Side-chain changes in a nanobody against an SgcJ/EcaC family oxidoreductase

The starting design is a 116-residue nanobody: QLQLVESGGGLVQAGGSLRLSCTASGSAYDMGWFRQGPGKEREFVAYIDNSGSDTYYADSVKGRFTISRDNAKNTLYLQMNSLKSEDTAVYYCAAFSSGGVLYAVWGKGTRVTVSS

Its target is an SgcJ/EcaC family oxidoreductase from Actinomycetes: MSQRSKDEEAIKEILLSMARAWNAGDGAGYAAPFLDDANYISYDGQLAEGRQVIQDIHQMLFDGPLKGSKMDDQHHGDPKIHFLTDDSAVIISVGGVSFGESAETDPDRGSIVSLTAVRQGDTWKLASFQNTRRQAAYQH

Here is the predicted structure of the unmutated complex.
């Protein structure tokens, strides 16, 4: 397997690990792929600076209003991965959150995410994360 | 640093009502209430977004508890009606700070005891 293919699989595994951590309510696991000084922009335009802040905010939400919510930890929409260098990439990923027993994504919680990833040694880390909530088509 | 101070806890008979307050030392973004009963893990009670328009409740308190906020006073409220013995807990205020960079903060809690 080529180095490019290994790097793509590593990046995809980051996305799946974050979904699994979300589904487990695990703020530390959700934040783990981020650099210490990563920037995280939530769907409503709020900036969290640093891995510890990303963890603390998500842990509070997982304990409260996001308790029982799910991400798709089996399918991540075949993310578009654009390597800028051998050690850096931009990723576009489509995802969403659902509640209850349904595996279907809540239409009000669908998202498109832009991430920046960098390789440090044998490990890929996230430098930035920006979530845009998908909206229904505009109608008259 | 943002600080949160809860008040309004006390002893109340089952079926009674109590109102908790949480005063923040500055502007807060989203805010919420959590509680920890004797021998239990901390659990979610209610959450309210920055604007005050979106609210979320644990199933065990829906219809009995109402969360609200007064942003001019930096104060969060929890109106608790039809109290039950299982509502006995220390109630914690939680908030995200505002002002460009978010962080999470917790109060020290206020005790509510519901007697039969």
């Amino acid at each position: 397997m080529s180095q490019r293919s290994k790097d793509e699989e590593a990046i995809k595994e980051i996305l799946l690990s974050m979904a699994r951590a979300w589904n487990a309510g695990d703020g530390a696991g959700y934040a783990a792929p981020f650099l210490d000084d990563a920037n995280y922009i939530s769907y409503d335009g709020q900036l969290a600076e640093g891995r510890q802040v990303i963890q603390d905010i998500h842990q509070m939400l997982f304990d409260g209003p996001l308790k029982g919510s799910k991400m798709d930890d089996q399918h991540h929409g075949d993310p578009k991965i654009h390597f800028l260098t051998d050690d850096s990439a931009v990723i576009i990923s489509v995802g969403g959150v659902s509640f209850g027993e349904s595996a279907e994504t809540d239409p009000d919680r669908g998202s498109i995410v832009s991430l920046t990833a960098v390789r440090q040694g044998d490990t890929w880390k996230l430098a930035s994360f920006q979530n845009t909530r998908r909206q229904a088509a505009y109608q008259h | 640093q943002l600080q949160l101070v809860e008040s309004g806890g006390g002893l109340v008979q089952a079926g009674g009502s109590l109102r908790l307050s949480c005063t923040a030392s500055g502007s807060a973004y989203d805010m919420g209430w959590f509680r920890q009963g004797p021998g239990k893990e901390r659990e979610f009670v209610a959450y309210i977004d920055n604007s005050g328009s979106d609210t979320y409740y644990a199933d065990s308190v829906k219809g009995r508890f109402t969360i609200s906020r007064d942003n001019a006073k930096n104060t969060l409220y929890l109106q608790m009606n039809s109290l039950k013995s299982e509502d006995t807990a220390v109630y914690y205020c939680a908030a995200f700070s505002s002002g460009g960079v978010l962080y999470a903060v917790w109060g020290k809690g206020t005790r509510v005891t519901v007697s039969s």

All structures here are predicted, and every binding outcome is computed from them rather than measured. Numbering runs sequentially along each chain, following no antibody scheme.

Binder Phe34, Ala94, Phe96 and Trp106 gather around Met60 on a target helix, while binder Phe44, Tyr47 and Tyr56 meet Pro65 in the following loop. Binder Leu102 forms a backbone-to-backbone hydrogen bond with Leu47 on a target strand, and binder Tyr29 hydrogen-bonds to target Asp44.

1. Does Val101Ile/Val105Phe improve binding, or is it a liability? Binder Val101 rests on target Glu49, while Val105 has no steady partner. Prediction: It is a major liability. The candidate cannot be placed confidently on the target, and neither change can be blamed alone.

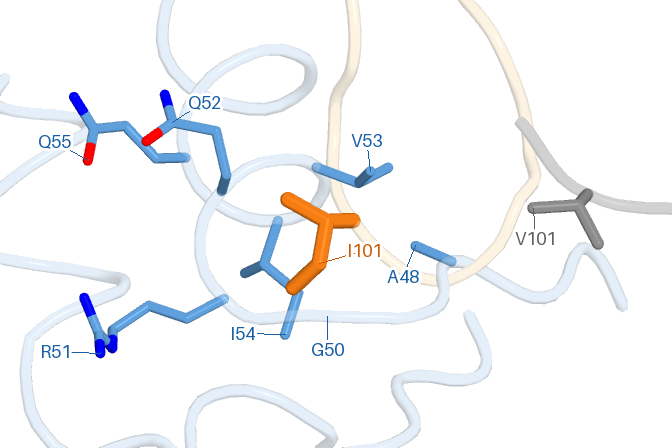
Val101Ile laid onto the earlier pose near target Ala48, Gly50 and Val53, with the old side chain gray, the new orange and target residues blue. Throughout, dashed lines are the polar contacts of just the one model drawn; the discussion ignores those that don't recur across predictions.

2. Should Ala104Leu go into the affinity-maturation round? Binder Ala104 only grazes target Met60. Prediction: Yes; it seems to boost binding, giving the best design so far. Leu104 reaches Asp56 and Met60 on the target helix, and binder Gly100 gains a backbone hydrogen bond to target Leu47, although binder Trp106 loses Met60. Fuller coverage of the helix may help in this setting.

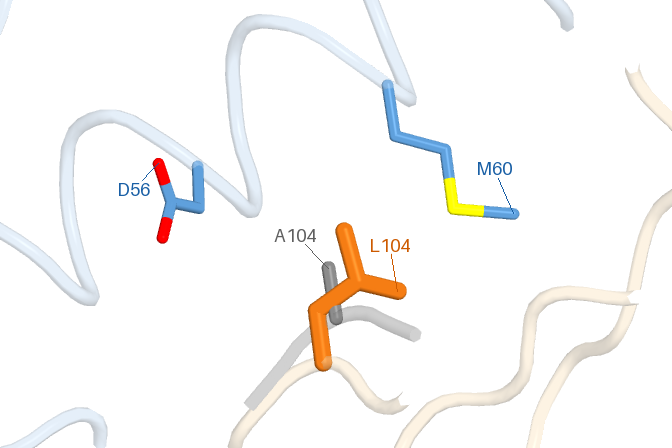
Ala104Leu beside target Asp56 and Met60.

3. Does Leu104Gly favour binding or disfavour it? Binder Leu104 lies against target Asp56 and Met60. Prediction: It disfavours binding, so leucine stays. Glycine scarcely reaches target Ile57 and Met60. Removing the side chain probably sacrifices nonpolar contact and may loosen the binder's loop.

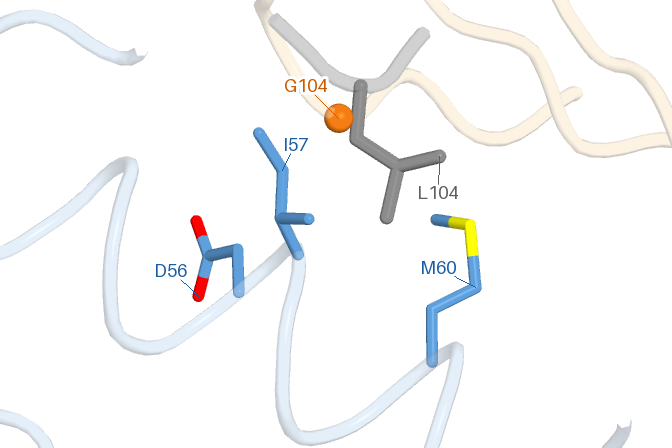
Leu104Gly with target Asp56, Ile57 and Met60.

4. Is Tyr103Leu an improvement or a liability? Binder Tyr103 just brushes Val53 on the target helix. Prediction: It is a severe liability, and tyrosine stays. No reliable pose emerges. So slight a contact does not explain the loss; perhaps the ring supports the loop's shape.

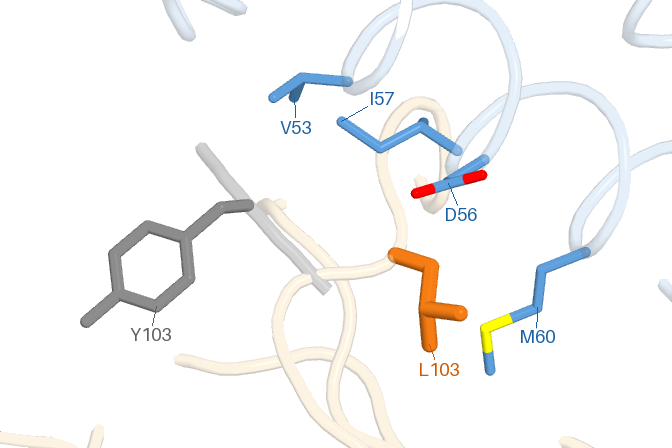
Tyr103Leu laid onto the earlier pose near target Val53, Asp56, Ile57 and Met60.

5. Does Tyr56Phe belong in the affinity-maturation round? Binder Tyr56 sits against target Pro65. Prediction: It is optional; binding seems unaffected, and tyrosine is retained. Phenylalanine keeps the proline contact, suggesting that the hydroxyl adds little.

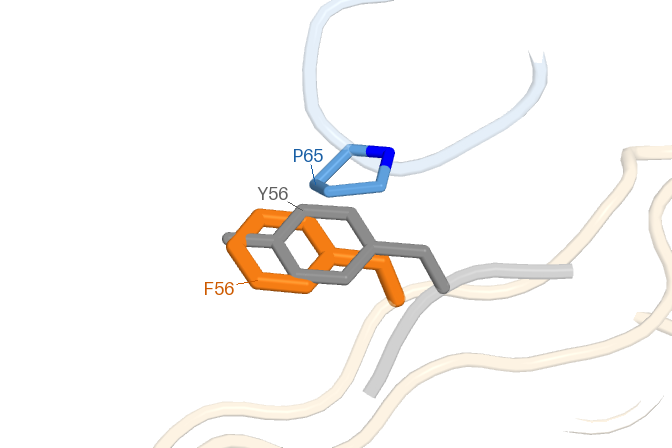
Tyr56Phe beside target Pro65.

6. Does Tyr47Leu favour or disfavour binding? Binder Tyr47 spans target Met60, Leu61 and Pro65. Prediction: It disfavours binding and is dropped. Leucine keeps only Pro65, and binder Gly100 loses its backbone hydrogen bond. A broad ring seems better able to bridge the target's helix and loop.

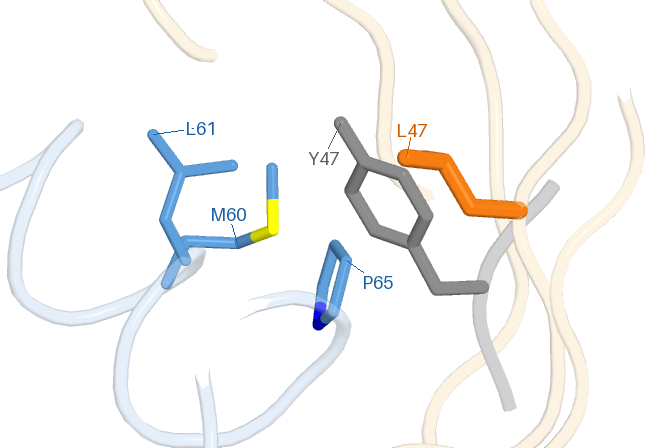
Tyr47Leu with target Met60, Leu61 and Pro65.

7. Does Tyr56Trp/Val101Thr improve binding or impair it? Binder Tyr56 touches target Pro65, and binder Val101 touches target Glu49. Prediction: It improves binding, and both changes join the best design so far. Trp56 stays on Pro65, while Thr101 meets target Leu47 as well as Glu49, although binder Gly100 loses its hydrogen bond. A wider ring may suit proline, and threonine may suit the partly polar strand, but their contributions cannot be separated.

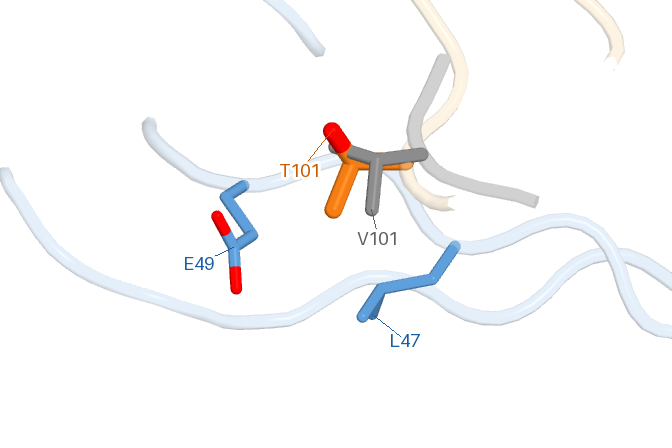
Val101Thr beside target Leu47 and Glu49.

8. Should Leu104Met go forward into affinity maturation? Binder Leu104 now rests only on target Met60. Prediction: No; it seems to undermine binding badly. Methionine touches target Asp56 too, but binder Tyr47 and Phe96 lose target Leu61, and binder Thr101 loses target Leu47. The longer side chain may disturb the fit elsewhere.

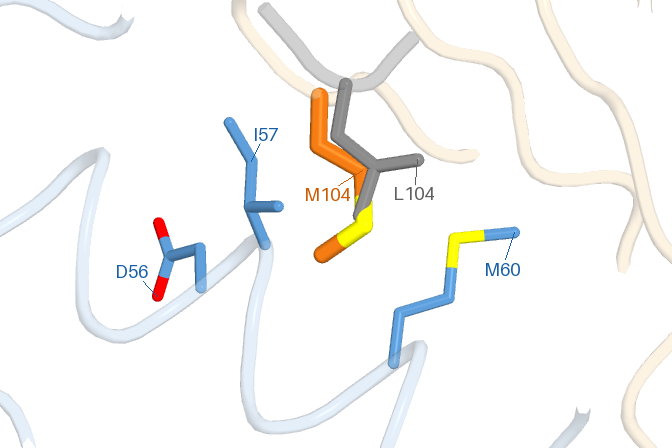
Leu104Met with target Asp56, Ile57 and Met60.

9. Is binding favoured or disfavoured by Leu104Lys? The binder's leucine contacts target Met60. Prediction: It is strongly disfavoured, and leucine remains. The candidate finds no dependable pose. A long, charged side chain may be poorly tolerated beside nonpolar Met60, even with target Asp56 nearby.

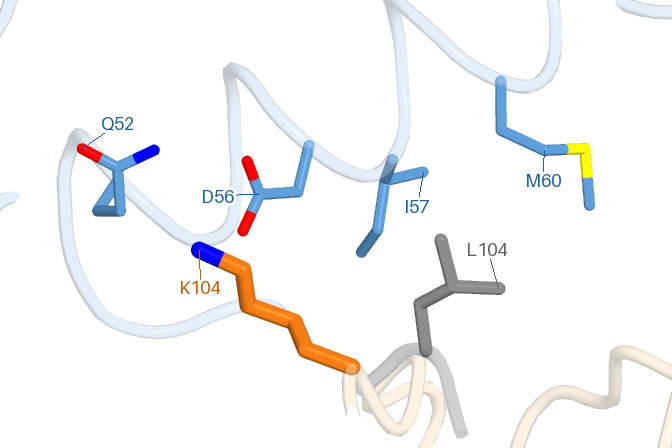
Leu104Lys laid onto the earlier pose near target Gln52, Asp56, Ile57 and Met60.

10. Does Ser98Glu improve binding, or is it a liability? Binder Ser98 makes no lasting target contact. Prediction: Neither; it is neutral and is not kept. Glutamate also finds no steady partner, which probably explains why its charge matters little.

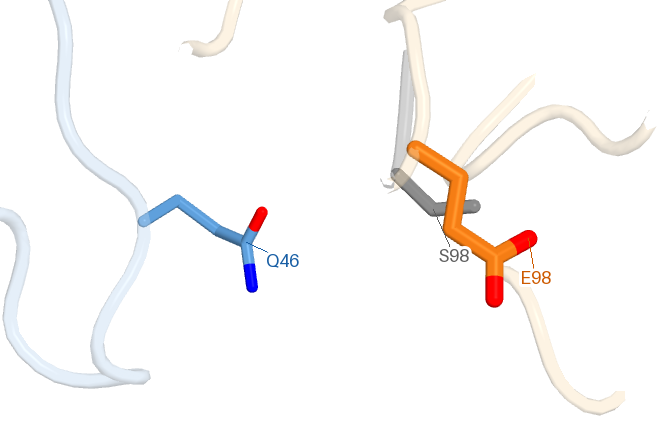
Ser98Glu with target Gln46.

11. Should Tyr29Asn enter the affinity-maturation round? Binder Tyr29 hydrogen-bonds to target Asp44 and leans on both Asp44 and Gln46. Prediction: No; it seems to weaken binding. Asparagine holds none of these contacts. Although it can donate hydrogen bonds, it is probably too short to reach.

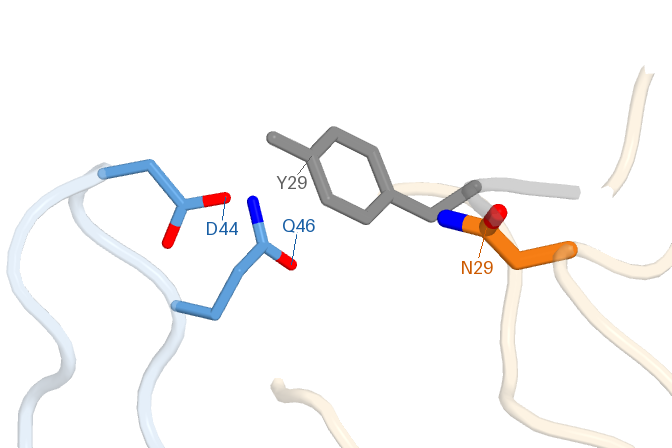
Tyr29Asn with target Asp44 and Gln46.

12. Does Tyr47Phe favour binding or disfavour it? Binder Tyr47 covers target Met60, Leu61 and Pro65. Prediction: It favours binding and becomes part of the best design so far. Phenylalanine keeps the same partners, while binder Asp30 comes near target Asp44, a potentially repulsive pairing. These contacts do not explain the gain, though a ring without a hydroxyl may better suit the nonpolar patch.

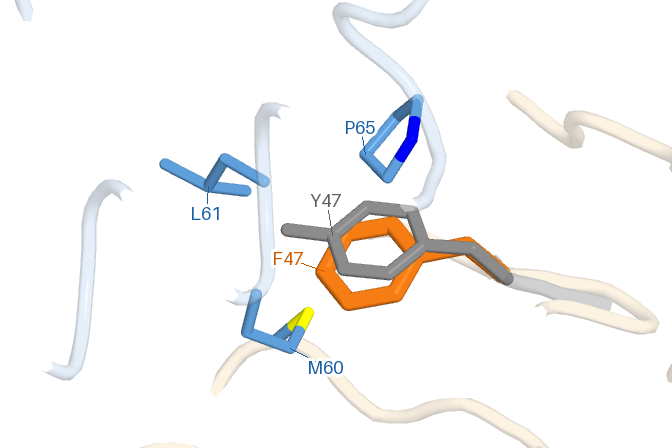
Tyr47Phe beside target Met60, Leu61 and Pro65.

13. Is Leu104Tyr an improvement or a liability? Binder Leu104 still lies against target Met60. Prediction: It is a liability and is set aside. Tyrosine touches target Asp56 and Met60, while binder Thr101 trades its packing against target Leu47 for hydrogen bonds to the backbone of Leu47 and Glu49. The bulky ring may shift the loop at a cost those bonds do not repay.

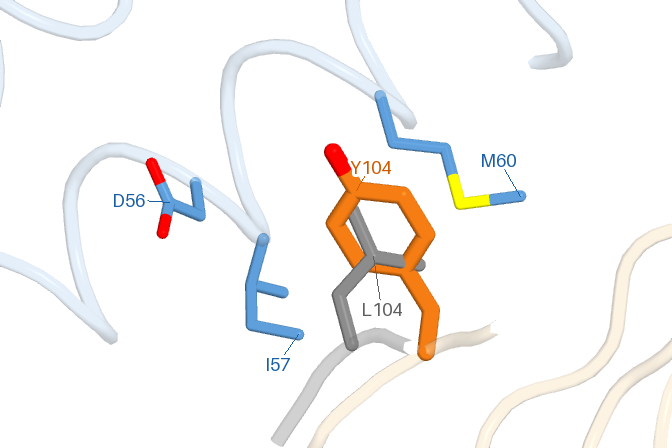
Leu104Tyr with target Asp56, Ile57 and Met60.

14. Should Leu104Ala go into affinity maturation? It restores the starting residue where the binder's leucine meets target Met60. Prediction: It is optional; binding seems about the same, and leucine stays. Alanine touches target Asp56, while binder Phe34 and Ala94 regain target Asp63 and Met60, respectively. These contacts may compensate, suggesting that leucine's earlier advantage depends on the surrounding sequence.

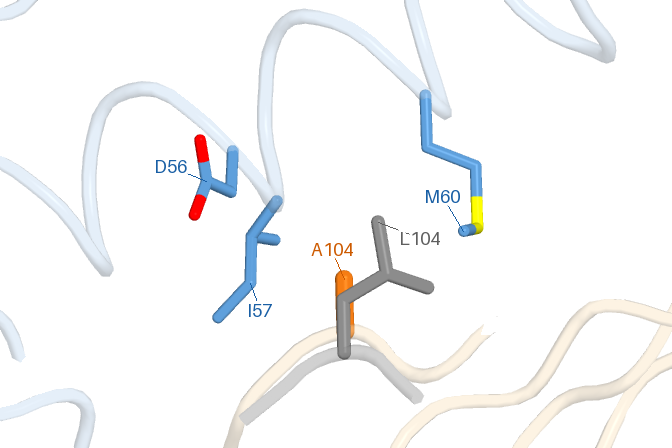
Leu104Ala with target Asp56, Ile57 and Met60.

15. Does Phe47Leu favour or disfavour binding? Binder Phe47 contacts target Met60, Leu61 and Pro65. Prediction: It strongly disfavours binding, so phenylalanine remains. Leucine keeps Met60 and Pro65 but loses Leu61. As in candidate 6, a nonpolar side chain seems insufficient without a ring's reach.

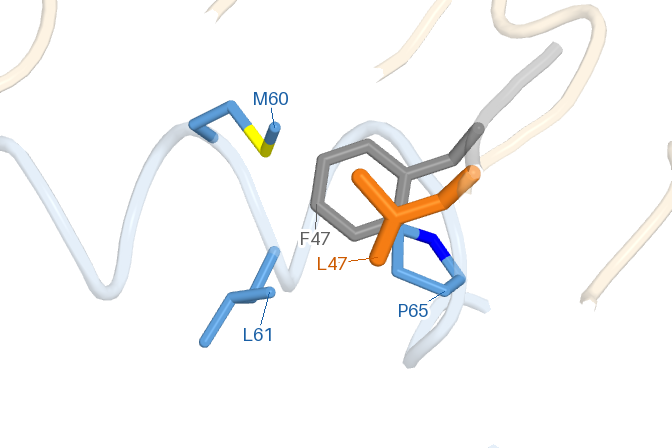
Phe47Leu with target Met60, Leu61 and Pro65.

The best design overall is candidate 12, carrying Tyr47Phe/Tyr56Trp/Val101Thr/Ala104Leu. It is predicted to bind far better than the start, with moderate confidence in its modelled interface. Its sequence is: QLQLVESGGGLVQAGGSLRLSCTASGSAYDMGWFRQGPGKEREFVAFIDNSGSDTWYADSVKGRFTISRDNAKNTLYLQMNSLKSEDTAVYYCAAFSSGGTLYLVWGKGTRVTVSS

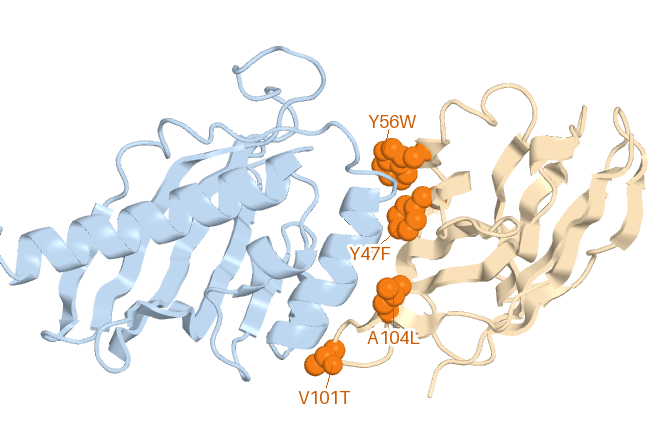
The final complex, with the target pale blue, the binder pale orange and side chains differing from the start as orange spheres.

For this target, the predictions favour nonpolar coverage of Met60, Leu61 and Pro65. On the binder, that means a ring at 47, preferably phenylalanine, and an aromatic residue at 56, alongside the untested Phe34, Phe44, Phe96 and Trp106. Trp56 and Thr101 are favoured as a pair. Binder Tyr29 supplies the reach to target Asp44, while binder Leu102 pairs with the backbone of the target strand.

At binder position 104, the predictions favour leucine, with alanine comparable in the final setting, and argue against glycine, tyrosine and especially methionine or lysine. They also advise avoiding leucine at binder positions 47 and 103, asparagine at 29, and the combination Val101Ile/Val105Phe.